# Mutating a minibinder against 2-C-methyl-D-erythritol 2,4-cyclodiphosphate synthase

The target is 2-C-methyl-D-erythritol 2,4-cyclodiphosphate synthase from Alphaproteobacteria.

Target sequence: MDIRIGNGFDVHAFEEGNSVILGGVKIPHTFKLCGHSDADVVLHAITDAILGALAEGDIGTHFPPDDIKWKDASSDFFLKYAVKLAKNKNFQISNIDCTIICEKPKIKPYAQSIKTNIQNMMGLQDDRVSIKATTTETLGFTGREEGIAALATTILVTG

Starting binder: NEEEKEEALAEAREKMEKAFKEFFEYLAKQYGGMTEEEREELEEELFEEDFEDQKKRIEKLFAQ

The two are predicted to dock like this:
């Protein structure tokens, strides 16, 4: 049995807006995340975790940031690409564990919706995605409400 | 087998420790507002919780 562990993280600062998109779920807020398209820090972290487990670099390796072709691509496109790449290499995704580091908005009321949406995007069963939320207890830029970070871990298994 | 399981657990711990260290060092260095001691304490607390979850998953895979 070949087991591979991957880790990924992403960080986005806030900018003027009225909602954030996390795991494909729109959450009302007094800001949005800065970045192209939906700036979905959760999906980016998960995508990089999968690519890392496959030893395939990161999103930027496959979708260079200076390539105008990908400028407006949604974050679920990158995730689905990574899932398809894993399947083409005969890996199954055993689980996704993602921690959202966010002072505000509060994530816990949306955690189940985020989990379900990611499960649907990836074709995973209920017990294979975990979404957790924490703060840095007012420390650093996440604690100062300047942005949101996500950290993801995945286990891939052949066969 | 037990040897393969222990190797997988050791690899998972090593990779996760590196990733968590890189992540929290990145946050502290780029954005400030966190002493090295505060960073290390937060990093350790989050790591131990998340690693315990991955350990359980790996053990389950080898029990099948």
């Amino acid at each position: 049995m070949d087991i591979r562990i991957g880790n990924g993280f992403d960080v986005h600062a806030f900018e003027e807006g009225n909602s954030v998109i996390l795991g494909g779920v729109k959450i009302p807020h007094t800001f949005k995340l800065c970045g192209h398209s939906d700036a979905d820090v959760v999906l980016h972290a998960i995508t990089d975790a999968i690519l890392g487990a496959l030893a395939e670099g990161d999103i930027g390796t496959h979708f260079p940031p200076d390539d105008i072709k990908w400028k407006d691509a949604s974050s679920d496109f990158f995730l689905k690409y990574a899932v398809k790449l894993a399947k083409n290499k005969n890996f199954q995704i055993s689980n996704i564990d993602c921690t959202i580091i966010c002072e505000k908005p509060k994530i816990k009321p949306y955690a189940q919706s985020i989990k379900t949406n990611i499960q649907n995007m990836m074709g995973l069963q209920d017990d294979r995605v975990s979404i957790k939320a924490t703060t840095t207890e007012t420390l650093g830029f996440t604690g100062r409400e300047e942005g949101i970070a996500a950290l993801a871990t995945t286990i891939l298994v052949t066969g | 087998n037990e040897e393969e399981k222990e190797e997988a657990l050791a690899e998972a711990r090593e990779k996760m420790e590196k990733a968590f260290k890189e992540f929290f060092e990145y946050l502290a260095k780029q954005y400030g507002g966190m002493t090295e001691e505060e960073r290390e304490e937060l990093e350790e607390e989050l790591f131990e919780e998340d690693f315990e979850d991955q350990k359980k998953r790996i053990e389950k895979l080898f029990a099948q």

All structures and binding outcomes here are computed, and none is measured.

## Variant 1

Q: Binder Phe20 touches target Leu151, Asp50 pairs with target Lys132, and Arg57 sits near target Arg128. What should we expect from Phe20Trp/Asp50Asn/Arg57Tyr?

A: Predicted binding is comparable, so the starting binder remains the parent sequence. Asn50 hydrogen-bonds to target Thr99 and Lys132. Relief of like-charge repulsion may offset the lost salt bridge.

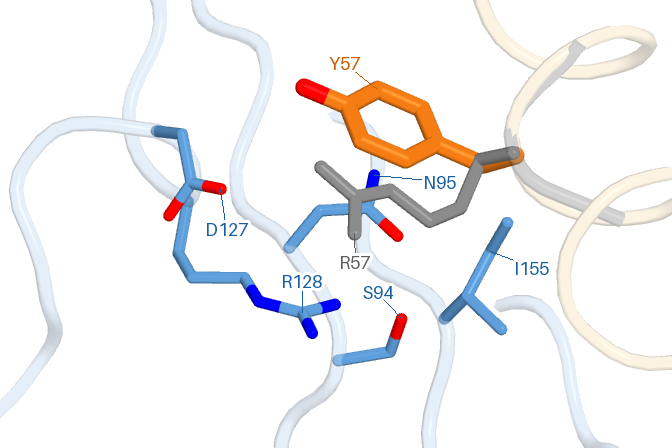
Arg57Tyr near target Asn95 and Arg128, with the old side chain gray, the new one orange and target residues blue. In every panel, a dashed line is a polar contact in that particular model; the description keeps to bonds found in a majority of the models.

## Variant 2

Q: Binder Phe23 and Leu27 cover a hydrophobic patch including target Phe9, Val11 and Leu151. Does Phe23Ala/Leu27Ile/Arg57Gln/Phe62Val hurt binding?

A: Yes, predicted binding suffers. The binder shifts, Ala23 meets target Asn7 instead, and Val62 only grazes target Ile3. Lost hydrophobic bulk is a plausible cause.

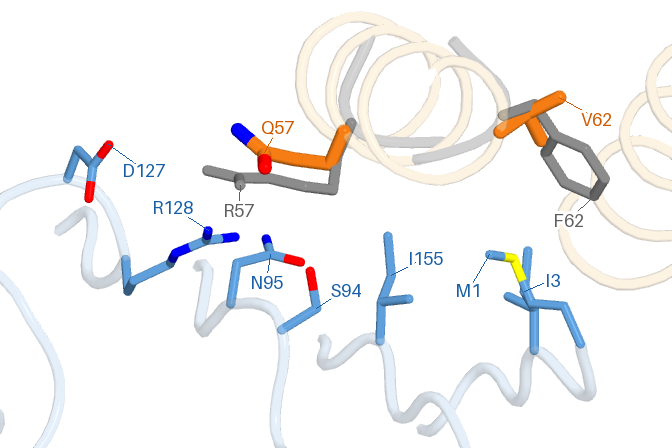
Arg57Gln/Phe62Val with target Met1, Ile3 and Asn95.

## Variant 3

Q: Binder Ala19, Leu27 and Glu38 touch target Asn7, Val11 and Leu139, respectively. Is Ala19Val/Leu27Arg/Glu38Arg a stronger or weaker binder?

A: Much weaker in the prediction, with no reliable placement on the target. Arginine at 27 may be hard to bury against hydrophobic residues.

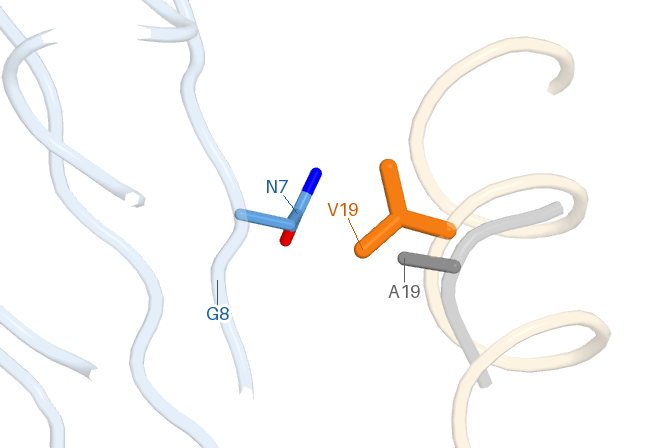
Ala19Val, overlaid on the parent's pose, near target Asn7 and Gly8.

## Variant 4

Q: Binder Lys15 rests on target Ile5, Leu27 on target Phe141, and Phe62 on target Met1 and Ile3. Is Lys15Tyr/Leu27Tyr/Glu38Ile/Phe62Trp likely to be stickier?

A: No, it is predicted to be far less sticky. No convincing binding arrangement emerges, so crowding by the larger rings is only a guess.

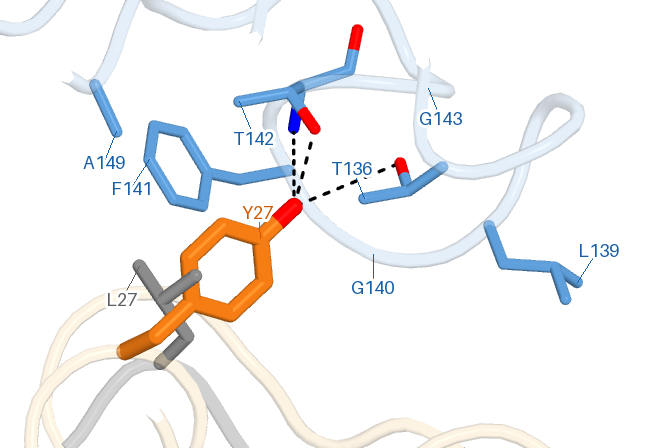
Leu27Tyr near target Thr136 and Phe141.

## Variant 5

Q: Binder Ala12 touches target Ile5, while Gly33 shares a backbone hydrogen bond with target Gly140. What is the verdict on Ala12Tyr/Met16Arg/Gly33Asn/Asp50His?

A: Strongly unfavorable for predicted binding. The complex is too uncertain to interpret, though enlarging two small contact residues may spoil the fit.

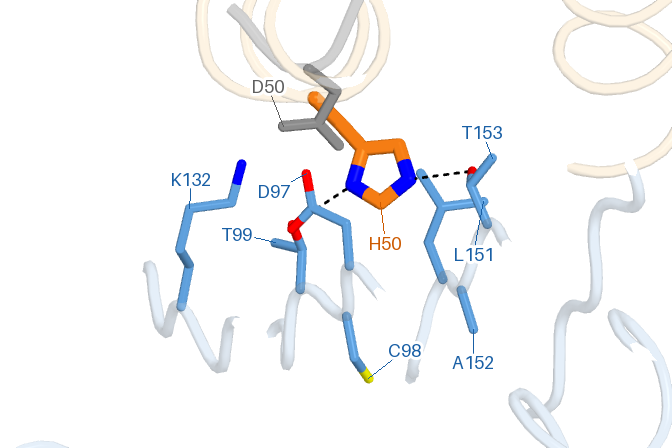
Asp50His near target Asp97, Thr99 and Lys132.

## Variant 6

Q: Binder Lys15, Leu27 and Phe62 all lean on hydrophobic target side chains. Would Lys15Gln/Leu27Glu/Phe62Gln outcompete the parent sequence?

A: No, it is predicted to lose badly, and its position on the target is unresolved. Polar groups at 27 and 62 probably suit these surfaces poorly.

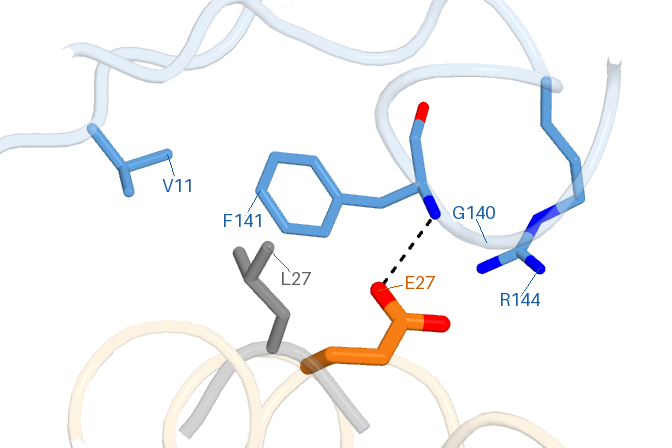
Leu27Glu near target Val11 and Phe141.

## Variant 7

Q: Binder Glu41 has no lasting contact, Asp53 pairs with target Lys132 but neighbors target Asp97, and Arg57 faces target Arg128. How should Glu41Arg/Asp53Val/Arg57Glu compare with the parent?

A: Predicted binding is greatly improved, and this becomes the parent sequence. Val53 lies against target Asp97, while Glu57 forms a salt bridge with target Arg128 and a hydrogen bond with target Ser94. Removing repulsion at both sites and adding attraction probably helps, although the mutations are not separated.

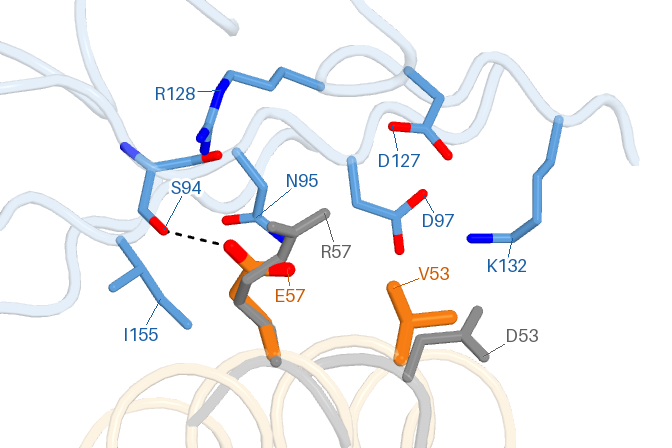
Asp53Val/Arg57Glu with target Ser94, Asp97 and Arg128.

## Variant 8

Q: Binder loop residues Gly32 and Gly33 skim target Gly140 and Arg144, and Glu57 holds its new salt bridge. Does Gly32Glu/Gly33His/Glu57Thr harm binding?

A: Yes, predicted binding suffers severely. His33 reaches target Arg144, but Thr57 loses the links to target Ser94 and Arg128. That loss, or a less flexible loop, could be responsible.

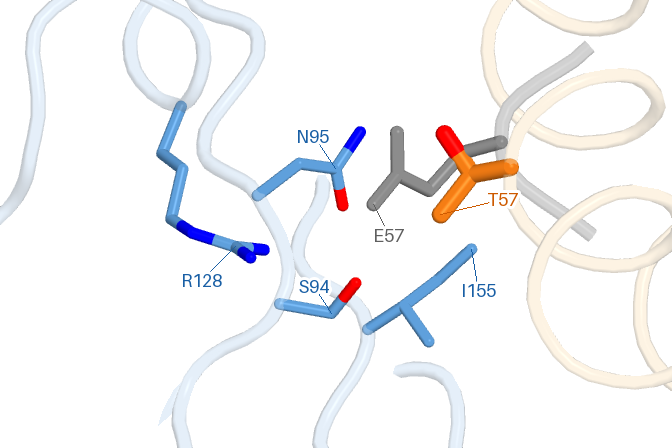
Glu57Thr near target Ser94 and Arg128.

## Variant 9

Q: Binder Ala19 touches target Asn7, Tyr31 covers target Val11 and Phe141, and Asp50 pairs with target Lys132. Would you call Ala19Ser/Tyr31Arg/Asp50Glu stronger or weaker?

A: Weaker, as modelled. Ser19 and Glu50 keep the old contacts. Arg31 gains a salt bridge to target Glu146, which may not repay the lost aromatic packing.

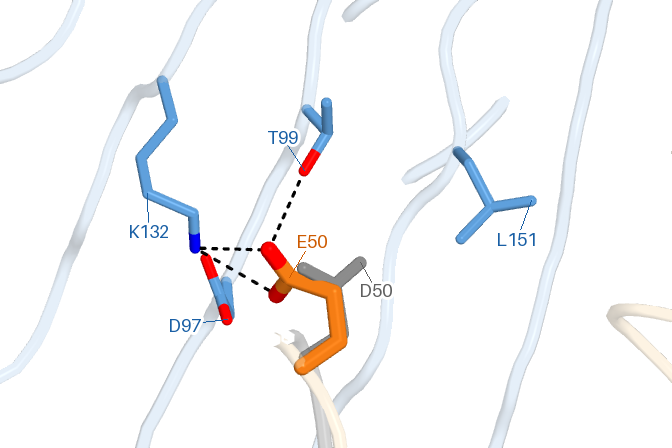
Asp50Glu near target Asp97, Thr99 and Lys132.

## Variant 10

Q: Binder Tyr31, Leu46 and Glu57 engage target Phe141, Thr99 and Arg128, respectively. Does Tyr31Ser/Arg41Phe/Leu46His/Glu57Lys make the binder stickier?

A: No, its computed grip is much weaker. His46 touches target Thr134 instead, and Lys57 keeps only target Asn95. Reversing the charge at 57 removes the salt bridge, which probably contributes.

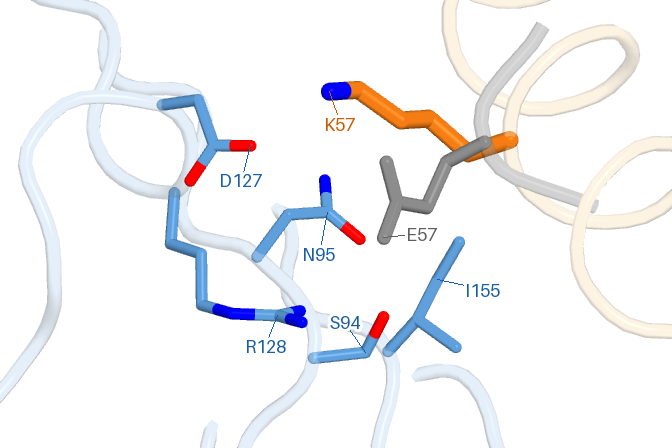
Glu57Lys near target Asn95 and Arg128.

## Variant 11

Q: Binder Ala8 has no steady partner, Met16 touches target Ile5 and Thr153, Leu42 meets target Thr136 and Leu139, and Glu49 brushes target Lys132. What is the verdict on Ala8Val/Met16Ile/Leu42His/Glu49Ser?

A: Favorable: predicted binding is stronger, and all four mutations enter the parent sequence. Val8 reaches target Ile3, Ile16 keeps target Thr153, His42 touches target Thr136 and Glu137, and Ser49 hydrogen-bonds to target Lys132. New packing and hydrogen bonding may share the credit.

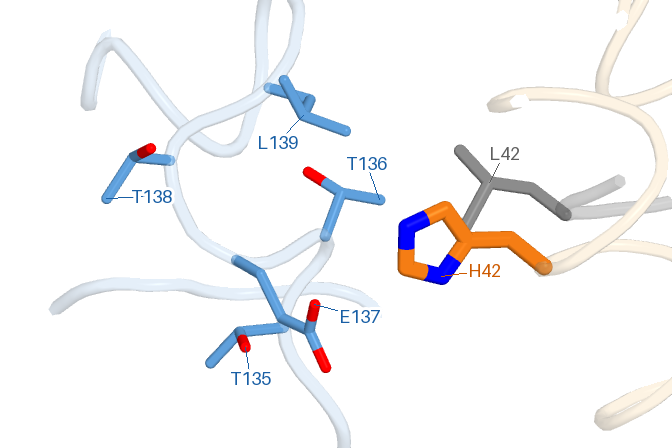
Leu42His near target Thr136, Glu137 and Leu139.

## Variant 12

Q: Binder Phe23 spans the hydrophobic patch, Phe24 touches target Ile101, and Met34 meets target Thr136 and Leu139. Would Phe23Ala/Phe24Gln/Met34Leu beat the parent sequence?

A: No, it is expected to lose by a wide margin. Ala23 retains only target Phe9, and Gln24 makes no lasting contact. Removing both rings likely leaves the patch poorly covered.

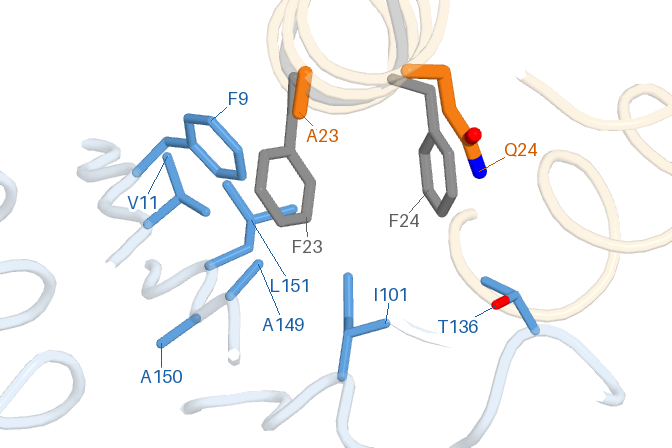
Phe23Ala/Phe24Gln with target Phe9, Ile101 and Leu151.

## Variant 13

Q: Binder Tyr26, Leu27 and Tyr31 surround target Val11. What outcome do you expect for Tyr26Leu/Leu27Tyr/Tyr31Glu?

A: Modelled binding is impaired. Tyr27 hydrogen-bonds to target Thr142, but Leu26 and Glu31 hardly reach the target. Looser packing around target Val11 may outweigh the new bond.

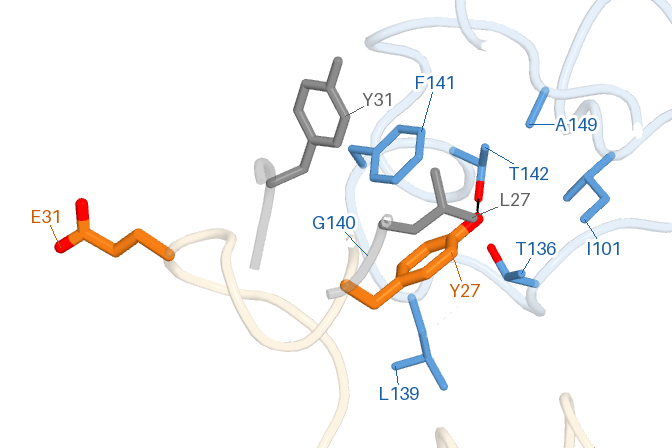
Leu27Tyr/Tyr31Glu with target Gly140, Phe141 and Thr142.

## Variant 14

Q: Binder Ser49, Val53 and Glu57 contact target Lys132, Asp97 and Arg128, respectively. Does restoring the starting residues, Ser49Glu/Val53Asp/Glu57Arg, hurt?

A: Yes, computed binding weakens. Salt bridges form with target Lys132 and Asp127, but like charges again face target Asp97 and Arg128, and Ser49's hydrogen bonds vanish. Those costs appear to dominate.

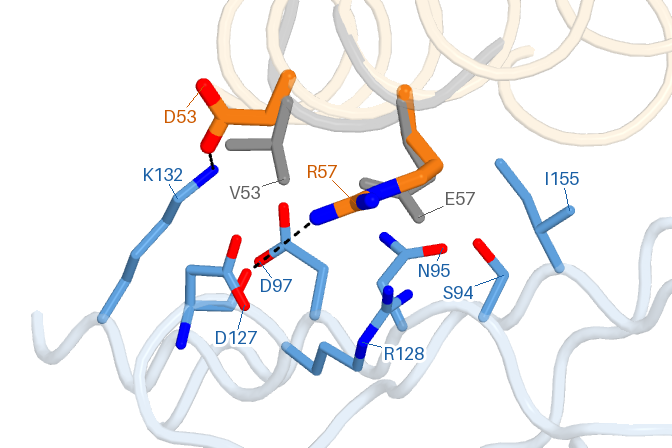
Val53Asp/Glu57Arg with target Asp97, Asp127, Arg128 and Lys132.

## Variant 15

Q: Binder Arg41 now pairs with target Glu137, Asp50 hydrogen-bonds to target Thr153, and Val53 touches target Asp97. Is Arg41Lys/Asp50Val/Val53Lys stronger or weaker?

A: Far weaker, by prediction. Lys53 lies against target Asp97 and Ser130 without forming a salt bridge. The polar links from 41 and 50 disappear, plausibly explaining the drop.

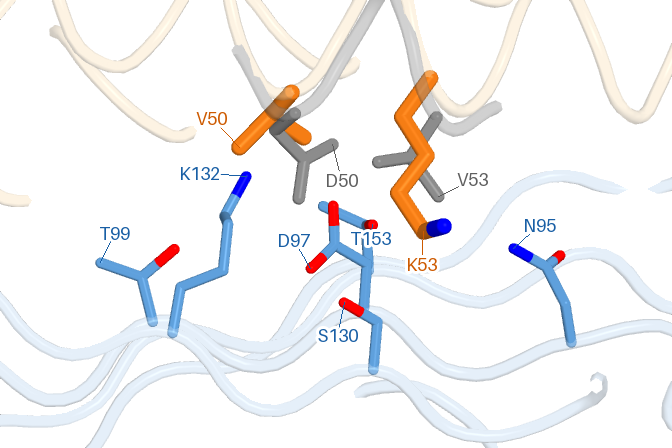
Asp50Val/Val53Lys with target Asp97, Ser130 and Thr153.

## Variant 16

Q: Binder Phe23 touches target Phe9, Ile101 and Ala149 through Leu151, while Ala28 and Glu45 lack steady partners. Is Phe23Leu/Ala28Asn/Glu45Lys likely to be stickier?

A: Yes, it is predicted to be stickier and becomes the parent sequence. Leu23 keeps target Phe9 and Leu151, Asn28 stays free, and Lys45 grazes target Thr134. Binder Lys15 gains a hydrogen bond to the backbone of target Ile5. The first helix may settle better, though the contacts give no clear explanation.

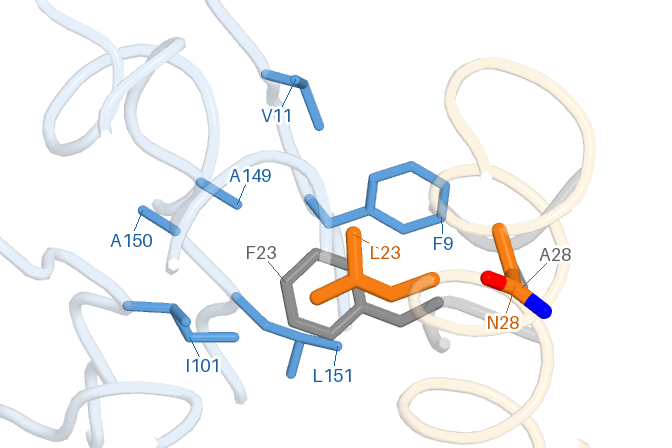
Phe23Leu/Ala28Asn with target Phe9, Ile101 and Leu151.

## Variant 17

Q: Binder Phe20 and Leu23 share target Leu151, Ser49 bonds to target Lys132, and Phe62 covers target Met1 and Ile3. What is the verdict on Phe20His/Leu23Phe/Ser49Asp/Phe62Ile?

A: Unfavorable: predicted binding is much weaker. His20 loses target Thr99, Asp49 loses the hydrogen bonds, and Ile62 loses target Met1. These losses seem likelier causes than Phe23, which earlier parents accommodate.

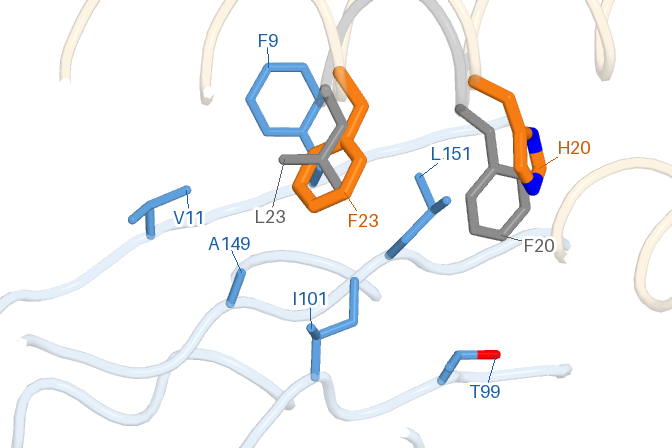
Phe20His/Leu23Phe with target Phe9, Thr99 and Leu151.

## What this target wants

The best design is variant 16, which also carries the mutations of variants 7 and 11. It is predicted to bind far better than the start, with a confidently modelled interface.

Final sequence: NEEEKEEVLAEAREKIEKAFKELFEYLNKQYGGMTEEERERHEEKLFESDFEVQKKEIEKLFAQ

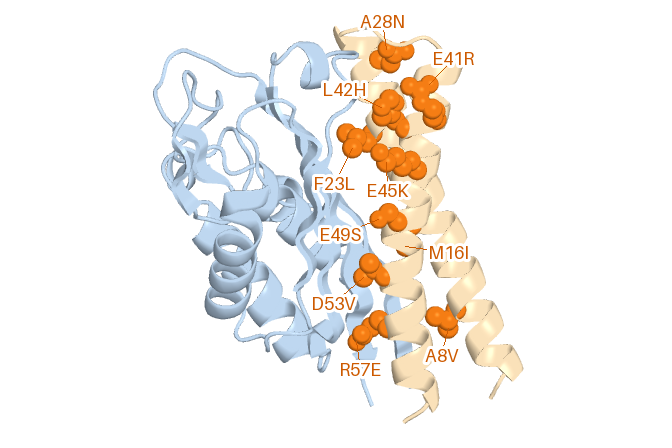
The final complex, with the target pale blue, the binder pale orange and mutated side chains as orange spheres.

Because the mutations come in groups, preferences at single positions are inferences. On the binder's first helix, the predictions favor hydrophobic coverage of target Phe9, Val11, Ile101, Phe141 and Leu151. That means aromatics at binder positions 20, 24, 26 and 31, leucine at 27, and leucine or phenylalanine at 23. In the loop, they favor keeping Gly32 and Gly33 for backbone hydrogen bonds.

On the second helix, they favor Ser49 beside target Lys132, a small hydrogen-bonding side chain at 50, uncharged Val53 against target Asp97, Glu57 opposite target Arg128, and Phe62 over target Met1 and Ile3.

They disfavor variants with alanine at binder position 23, charge at 27 or 31, a positive residue in place of Glu57, or a smaller side chain at 62.